Biochemist: This site on the LexA repressor mixes greasy side chains and charged groups along strands whose backbone can take hydrogen bonds. How does a minibinder cover the nonpolar parts without leaving polar groups stranded?

The target sequence is: MQNKINEKQQKILDFLNEQIEKNGYPPSVREICNAVGFKSTSTVHSYLEKLRKQGLIQKDPSKPRALKVINNKKNSKTDEPKNIYSGKELVEVPIIGKVTAGQPILAVENIEDTFPLPLDFVQNSTVFMLRVQGDSMIEAGIFDNDYIVVKQQSTANNGDIVVALIDDEATVKTFYKEKGFIRLQPANKFYDPIIVRDNLSILGKVIGVFRKM

The starting binder is: MRLRLKAQFMYPKFNPDGSITVVSLYIWVDDDGREYVEEESVTVRTQEEYRRAWAELARRARARQ

In silico complex, binder last:
């Protein structure tokens, strides 16, 4: 296989390196799309896959070197900042843009973007991310515009923060099973609990929060 | 030098001894564009303690701005 890359592949690598160095975390697929000038994130996925096959970016524990070699070996004269992605194996996590009743959450048409997270955060779980809209969970430390990392599962224990689907709308609340009903509790005193007796779907449990400031 | 809080990332570690370490990472940037990572964590043994520690650490990001 050839090791030649085209102008757009190089632009992606440059942007990846720049953003990791500047922000301490890699950009999302949509951010890459906007920076390089593609109209579709599917085009970015195709380019990233080609770069992976060529060994220029890595998800394999044994091969994280393509990005590192290009970027980090030149600037060691100052105190180097640490970031949460330095030296870690990464996994692409889908960001779900629309949650639709009756469809699998990870169906391709529901995936808006992907975002790399360290393997240590996701381990062997099937995970996805959602962008939080609203302030019903602020007392639990989940704010408007946060990205929540969700472990896909259909059950929950009392006190779990879950993503639940009710009447075709997804919501993030604390789960409590009571006699004869489920209570989905906001973490905000200005919101009332949601009482559900039927037609509740648990989509997953919140296991992490990523917040841009 | 002034530091601006750029991002927070929170996650649990489930330790082999059955304890849970809640980790909060803070990414700061100075006026020169240098990044600094501050780590804060707490280790607990029960689910109730875990929920409480999580909420506490999440709220502390606002205090750092």
């Amino acid at each position: 296989m050839q090791n030649k890359i085209n102008e757009k592949q190089q632009k992606i690598l440059d942007f990846l390196n720049e953003q990791i160095e500047k922000n301490g975390y890699p950009p999302s697929v949509r951010e890459i799309c906007n920076a390089v000038g593609f109209k579709s994130t599917s085009t970015v996925h195709s380019y990233l896959e080609k770069l992976r096959k060529q060994g220029l970016i890595q998800k394999d524990p044994s091969k994280p070197r393509a990005l590192k070699v290009i970027n980090n070996k030149k600037n060691s004269k100052t105190d180097e900042p640490k970031n949460i992605y330095s030296g870690k194996e990464l996994v692409e996590v889908p960001i779900i843009g629309k949650v639709t009743a009756g469809q699998p959450i990870l169906a391709v048409e529901n995936i808006e973007d992907t975002f790399p997270l360290p393997l240590d955060f996701v381990q062997n779980s099937t995970v996805f991310m959602l962008r939080v809209q609203g302030d019903s969970m602020i007392e639990a430390g989940i704010f408007d515009n946060d990205y929540i990392v969700v472990k896909q599962q259909s059950t929950a224990n009392n006190g779990d923060i879950v993503v639940a689907l009710i009447d075709d709308e997804a919501t993030v609340k604390t789960f409590y099973k009571e006699k004869g009903f489920i209570r989905l509790q906001p973490a905000n005193k200005f919101y009332d609990p949601i009482i559900v007796r039927d037609n509740l779907s648990i989509l997953g449990k919140v296991i992490g929060v990523f917040r841009k400031m | 030098m002034r530091l601006r809080l750029k991002a927070q990332f929170m996650y649990p570690k489930f330790n082999p001894d059955g304890s849970i370490t809640v980790v909060s990472l803070y990414i700061w940037v100075d006026d020169d564009g240098r990044e600094y990572v501050e780590e804060e964590s707490v280790t607990v043994r029960t689910q109730e303690e875990y929920r409480r520690a999580w909420a506490e650490l999440a709220r502390r990001a606002r205090a750092r701005q």

Structural biologist: Every structure and binding outcome here is computed, not measured. The binder starts by pairing its first strand with the target: its Lys6, Gln8 and Met10 make backbone hydrogen bonds to target Met213, Arg211 and Val209, respectively. From the binder's helix, Trp54 rests on target Val209.

Biochemist: What comes of changing tyrosine 11 to glutamine in the binder's first strand?

Structural biologist: Predicted binding is essentially unchanged, so the starting design remains the current lead. Glutamine lies against target Phe121 as tyrosine does, and the binder shifts, bringing its Val37 onto target Tyr85. An aromatic ring does not seem essential here.

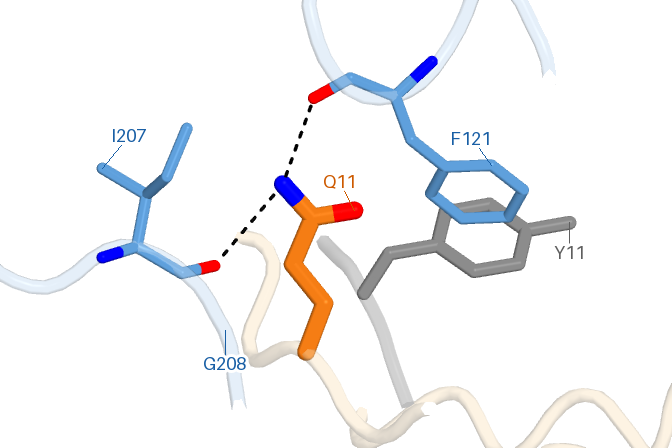
Tyrosine 11 to glutamine near target Phe121, with the old side chain gray, the new one orange and target residues blue. Throughout, dashed lines are the polar contacts of just the one model drawn; a bond that most other predictions lack is treated as absent in the text.

Biochemist: What about phenylalanine 9 to leucine together with serine 41 to threonine?

Structural biologist: This variant is predicted to bind better and becomes the current lead. In the first strand, phenylalanine contacts target Leu117, Phe121, Val209 and Phe210; leucine, in an adjusted pose, meets Leu117, Pro118 and Phe210. Position 41, in the third strand, has no lasting contact either way. A smaller hydrophobe may settle more easily into this patch, but the two edits cannot be credited separately.

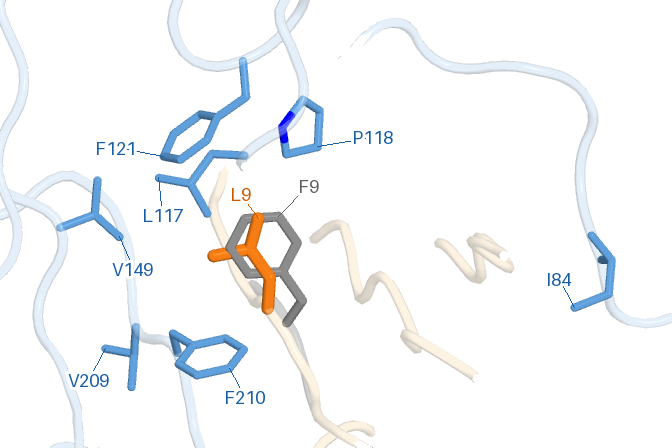
Phenylalanine 9 to leucine among target Leu117, Pro118, Phe121 and Phe210.

Biochemist: In the helix, how does alanine 61 to glutamate fare?

Structural biologist: Predicted affinity decreases, and alanine stays. Both side chains touch target Met213, so the cost may come from holding a carboxylate, which prefers water, against a nonpolar methionine.

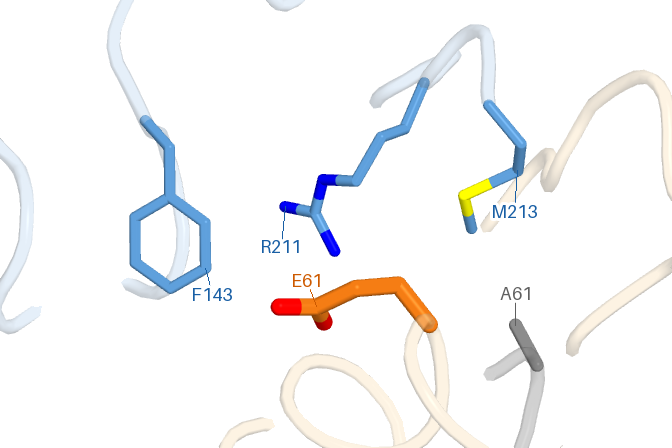
Alanine 61 to glutamate near target Phe143, Arg211 and Met213.

Biochemist: And alanine 58 to isoleucine, a helical turn away?

Structural biologist: Predicted binding is greatly improved, making this the current lead. Alanine only grazes target Arg211, whereas isoleucine presses against both Arg211 and Phe143. The binder moves, its Leu9 leaving target Leu117 and its Ala61 leaving target Met213. Filling the space beside an aromatic ring and arginine's hydrocarbon stem probably outweighs those losses.

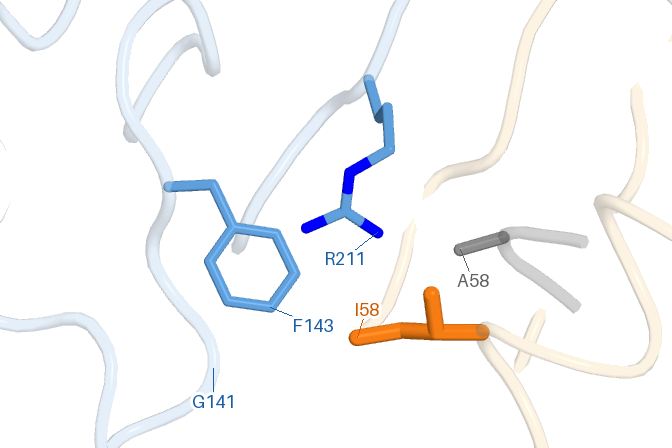
Alanine 58 to isoleucine beside target Gly141, Phe143 and Arg211.

Biochemist: What happens with tyrosine 11 to alanine?

Structural biologist: That edit is expected to hurt, so it is dropped. Alanine still touches target Phe121, though presumably covering less of it. The pose changes: binder Leu25 meets target Pro118, binder Val37 bonds to the backbone of target Ser86, and binder Glu39 forms a salt bridge with target Lys88. Against these gains, binder Gln8 loses a hydrogen bond to target Arg211.

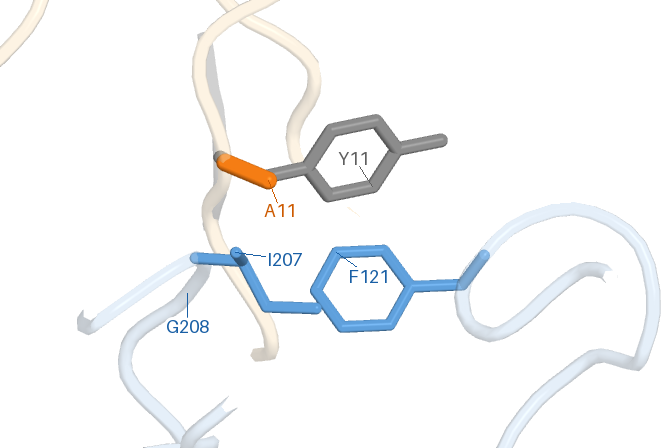
Tyrosine 11 to alanine near target Phe121, Ile207 and Gly208.

Biochemist: How about tyrosine 50 to phenylalanine?

Structural biologist: Predicted affinity stays about level, and tyrosine is retained. Neither ring makes steady contact from this helix position. Elsewhere, binder Leu9, Leu25 and Glu39 pick up target Leu117, Pro118 and Lys88, respectively, while binder Gln8 gives up a hydrogen bond to target Arg211. A rearrangement that adds contacts need not improve the prediction.

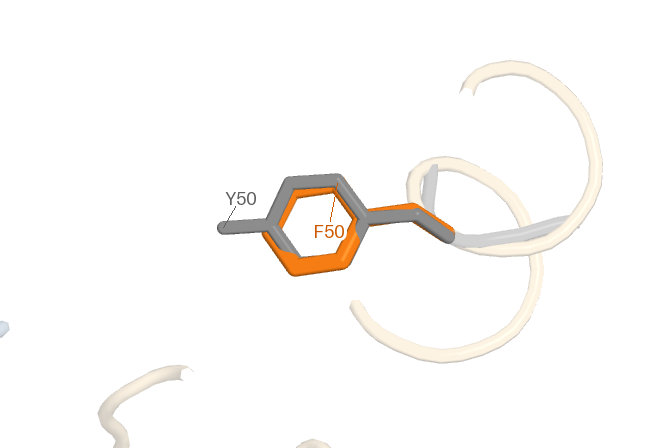
Tyrosine 50 to phenylalanine, with the old binder overlaid on the new pose and no target residue close enough to draw.

Biochemist: What does alanine 55 to methionine do?

Structural biologist: The calculation favors it, and it joins the current lead. Alanine has no stable contact, but methionine reaches from the helix to target Gly141 as the pose adjusts. Glycine leaves its backbone accessible, and a long, flexible side chain may be well suited to lying across that loop.

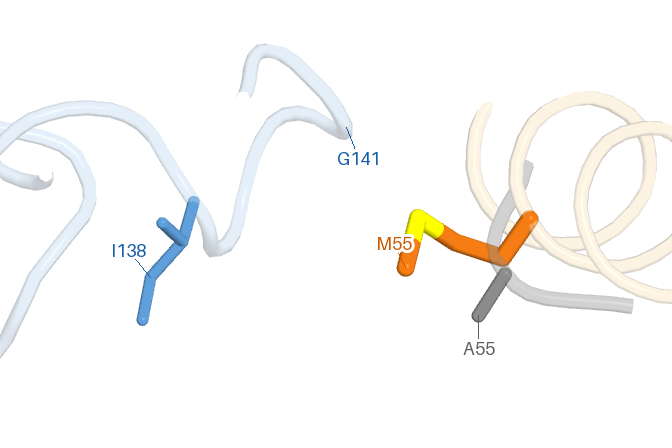
Alanine 55 to methionine beside target Ile138 and Gly141.

Biochemist: Suppose methionine 10 to valine is combined with glutamine 65 to asparagine?

Structural biologist: The pair is predicted to bind far worse, and neither is kept. Valine preserves the backbone hydrogen bond to target Val209, although the binder shifts. At the binder's tail, glutamine lies against target Met213, which the shorter asparagine hardly reaches. Lost reach or branching beside the paired backbone could be responsible; this variant cannot tell them apart.

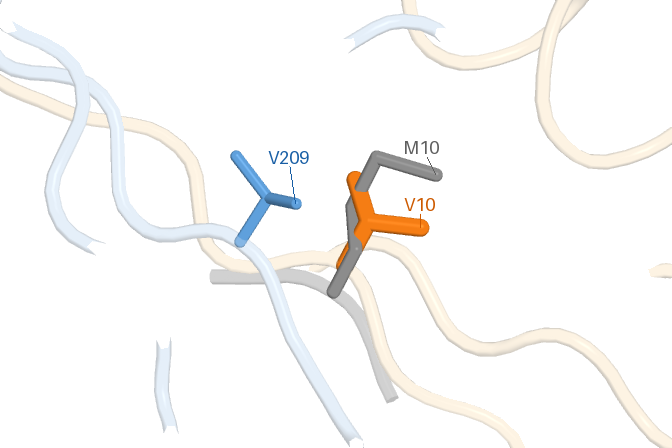
Methionine 10 to valine near target Val209, with the old binder overlaid on the new pose.

Biochemist: In the second strand, what about leucine 25 to phenylalanine?

Structural biologist: Predicted binding is reduced, so leucine remains. Leucine just brushes target Pro118, while phenylalanine leans on target Lys88. That exchange does not clearly explain the decline.

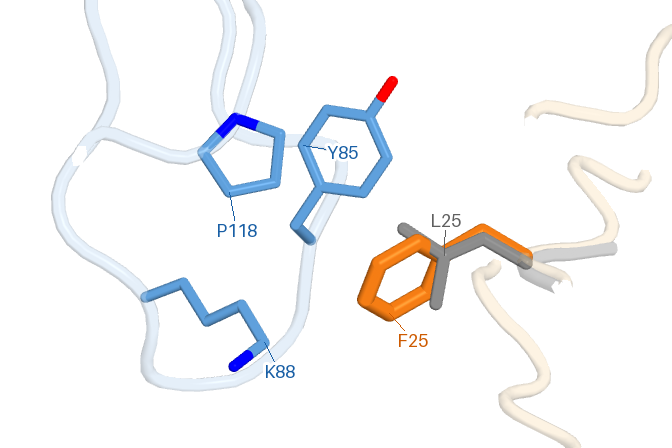
Leucine 25 to phenylalanine near target Tyr85, Lys88 and Pro118.

Biochemist: And alanine 7 to isoleucine, in the first strand?

Structural biologist: Predicted affinity decreases sharply, and alanine stays. Its methyl group sits on target Phe210. Isoleucine touches that ring and target Phe115 too, but the binder is displaced. I infer that extra bulk here interferes with the close approach of the paired strands.

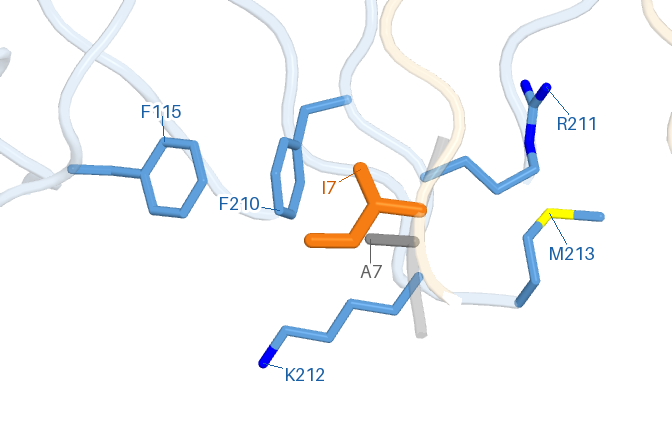
Alanine 7 to isoleucine beside target Phe115 and Phe210.

Biochemist: How does glutamine 8 to proline fare alongside arginine 34 to histidine?

Structural biologist: The calculation strongly disfavors this variant, and both edits are discarded. Binder Gln8 holds target Arg211 through backbone pairing and a further hydrogen bond, while binder Arg34, in the third strand, has no regular partner on the target. The variant cannot be placed reliably. Proline lacks an amide hydrogen and tends to disrupt strands, a plausible cause, though its effect is not isolated.

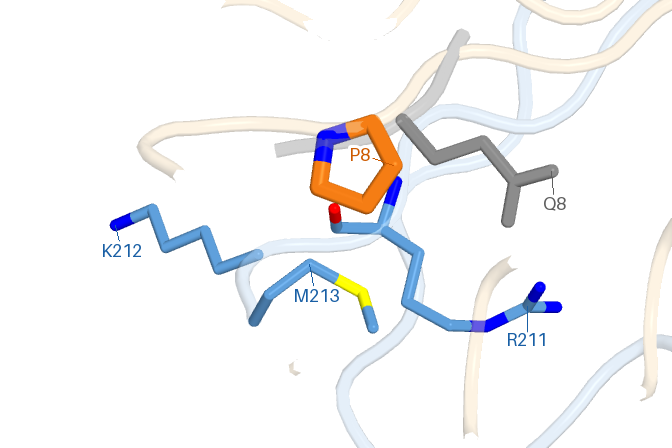
Glutamine 8 to proline near target Arg211, Lys212 and Met213, with the variant overlaid on the earlier pose.

Biochemist: What about tyrosine 11 to histidine?

Structural biologist: It is predicted to bind worse, so tyrosine remains. Histidine keeps the contact with target Phe121 in a shifted pose. Since glutamine is tolerated in the starting design, neither polarity nor smaller size is a sufficient explanation, and the contacts leave the cause open.

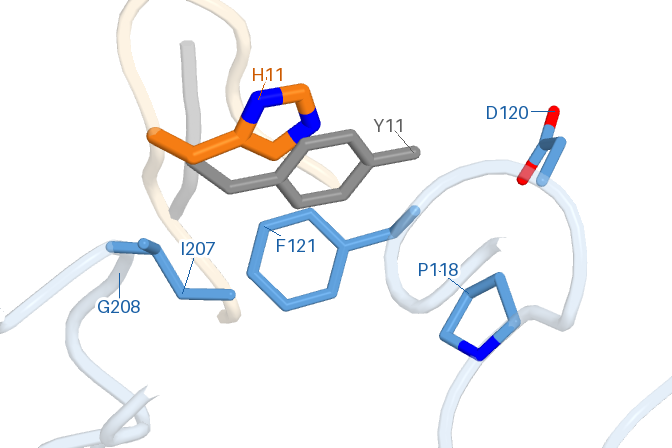
Tyrosine 11 to histidine near target Pro118, Asp120 and Phe121.

Biochemist: How does alanine 7 to valine compare with the current lead?

Structural biologist: Predicted binding is greatly reduced, and alanine is kept. Valine rests on target Phe210 just as alanine does, but the binder moves. Even two extra methyl groups appear to be more than this spot comfortably holds.

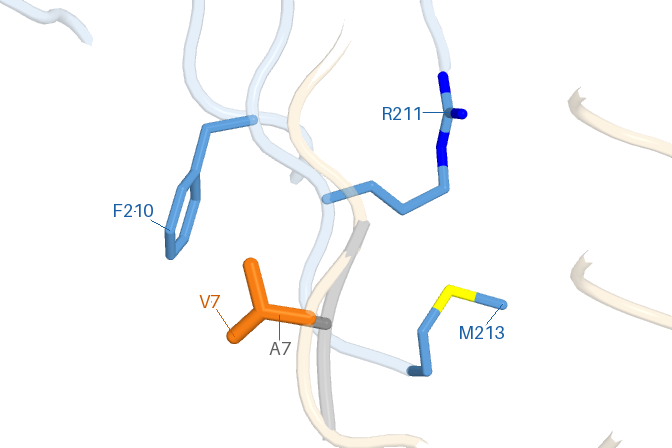
Alanine 7 to valine near target Phe210, Arg211 and Met213, with the old binder overlaid on the new pose.

Biochemist: In the third strand, what follows from valine 37 to tryptophan?

Structural biologist: Predicted affinity increases, and this becomes the current lead. Valine merely skims target Tyr85. With the binder repositioned, tryptophan spreads over target Lys88, Leu90 and Pro118. Its broad indole ring probably covers nonpolar surface, including the lysine's hydrocarbon stem, that valine cannot span.

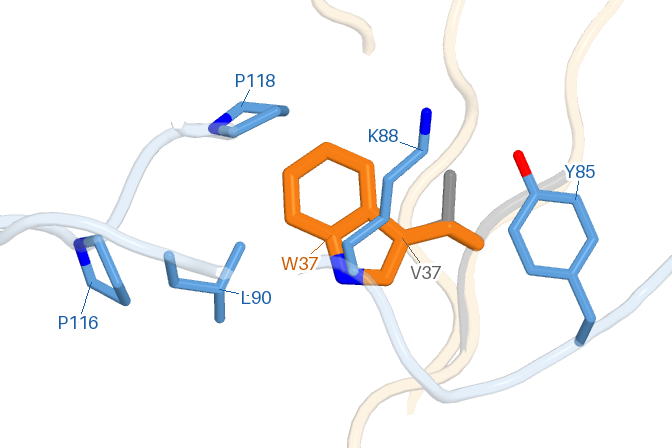
Valine 37 to tryptophan near target Tyr85, Lys88, Leu90 and Pro118, with the old binder overlaid on the new pose.

Biochemist: What if tyrosine 11 to leucine comes with tryptophan 54 to histidine?

Structural biologist: Together they are expected to hurt badly, so neither is carried forward. Leucine keeps target Phe121 and adds Val149, and in the altered pose binder Val23 also meets target Phe121. In the helix, however, tryptophan hydrogen-bonds to the backbone of target Ala140 and Gly141 and lies against Gly141 and Val209; histidine scarcely reaches any of them. Losing that anchor seems the likelier cause, although leucine may contribute.

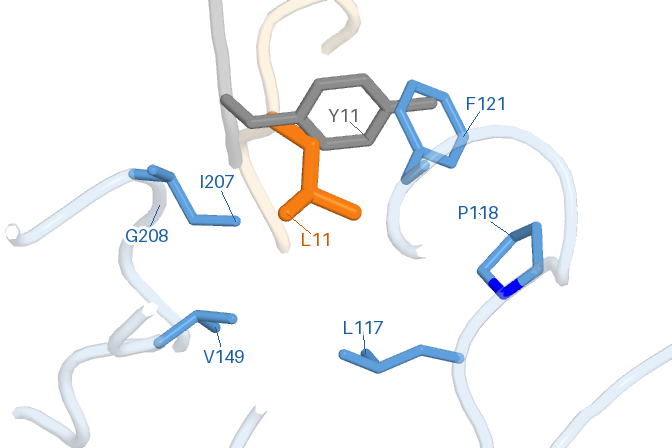
Tyrosine 11 to leucine near target Leu117, Phe121 and Val149.

Biochemist: What does alanine 7 to glutamine give?

Structural biologist: A large drop in predicted affinity, leaving the current lead in place. Glutamine retains alanine's contact with target Phe210 and extends to target Phe115, but binder Ile27 loses its own contact with that second ring. The longer side chain may crowd out a neighbor while placing a polar amide in greasy surroundings.

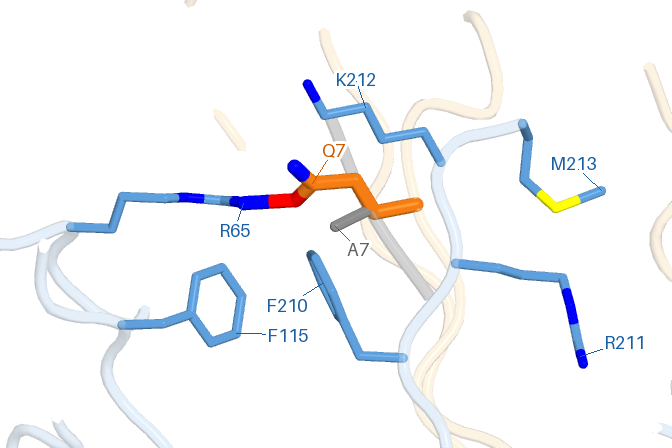
Alanine 7 to glutamine beside target Phe115, Phe210 and Lys212.

Biochemist: And tryptophan 37 to aspartate?

Structural biologist: This edit is disfavored by the calculation, and tryptophan stays. Aspartate abandons target Lys88, Leu90 and Pro118 for Ile84 and Tyr85, hydrogen-bonding to the latter's backbone. Binder Gln8 and Trp54 also lose hydrogen bonds to target Arg211 and Gly141, respectively, and binder Ile27 leaves target Phe115. The new contacts apparently cannot repay those losses.

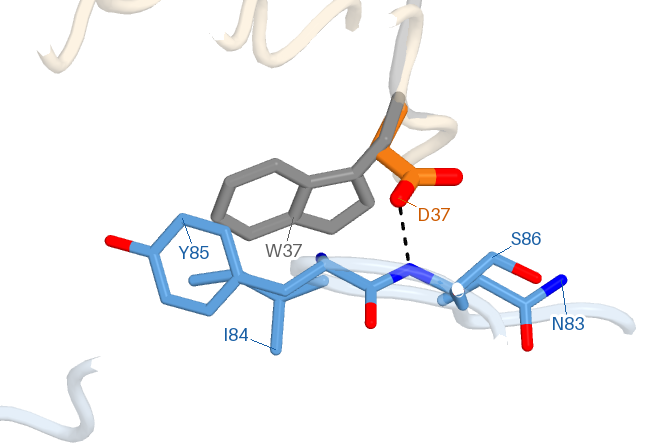
Tryptophan 37 to aspartate near target Ile84, Tyr85 and Ser86, with the old binder overlaid on the new pose.

Biochemist: How about alanine 7 to lysine?

Structural biologist: That variant is predicted to bind much worse and is set aside. Alanine nestles against target Phe210, but with lysine no dependable pose emerges, so its contacts are unknown. A long, charged chain presumably suits this tight aromatic spot poorly.

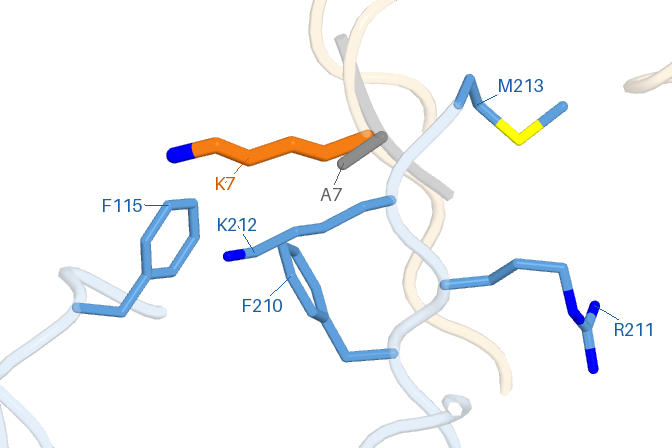
Alanine 7 to lysine near target Phe115, Phe210 and Lys212, with the variant overlaid on the earlier pose.

Biochemist: Which design comes out best overall?

Structural biologist: The one carrying phenylalanine 9 to leucine, valine 37 to tryptophan, serine 41 to threonine, alanine 55 to methionine and alanine 58 to isoleucine. It is predicted to bind far better than the start, with a confidently modelled interface.

Its sequence is: MRLRLKAQLMYPKFNPDGSITVVSLYIWVDDDGREYWEEETVTVRTQEEYRRAWMELIRRARARQ

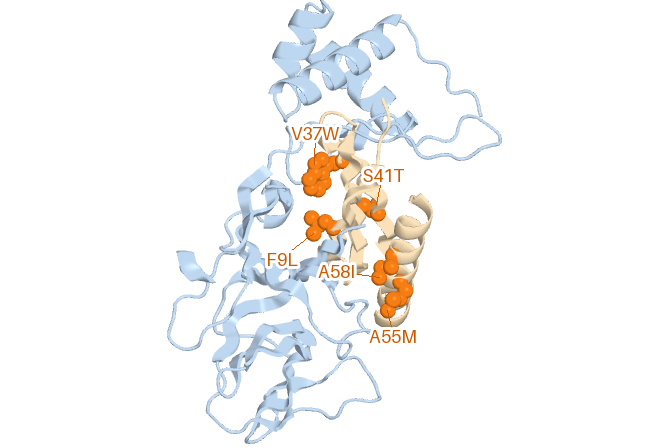
The whole final complex, with the target pale blue, the binder pale orange and side chains that differ from the start as orange spheres.

Biochemist: So what does this target want from a binder?

Structural biologist: The predictions favor a strand paired with target Val209, Arg211 and Met213 through binder positions 10, 8 and 6. Along it, position 7 needs to stay small against target Phe210. Leucine at 9 suits target Pro118, Phe121 and Phe210, though it arrives in a paired edit, and nothing tried at 11 beats tyrosine.

Around that strand, they favor substantial nonpolar side chains: binder Ile58 against target Phe143 and Arg211, binder Met55 over target Gly141, and binder Trp37 across target Lys88, Leu90 and Pro118. Binder Trp54 looks worth preserving for both its packing and its hydrogen bonds.

They disfavor bulk at binder position 7, the acidic residues tried at 37 and 61, alanine or histidine at 11, and phenylalanine at 25. Proline at 8, valine at 10, histidine at 54 and asparagine at 65 are also suspect, though each appears only alongside another edit.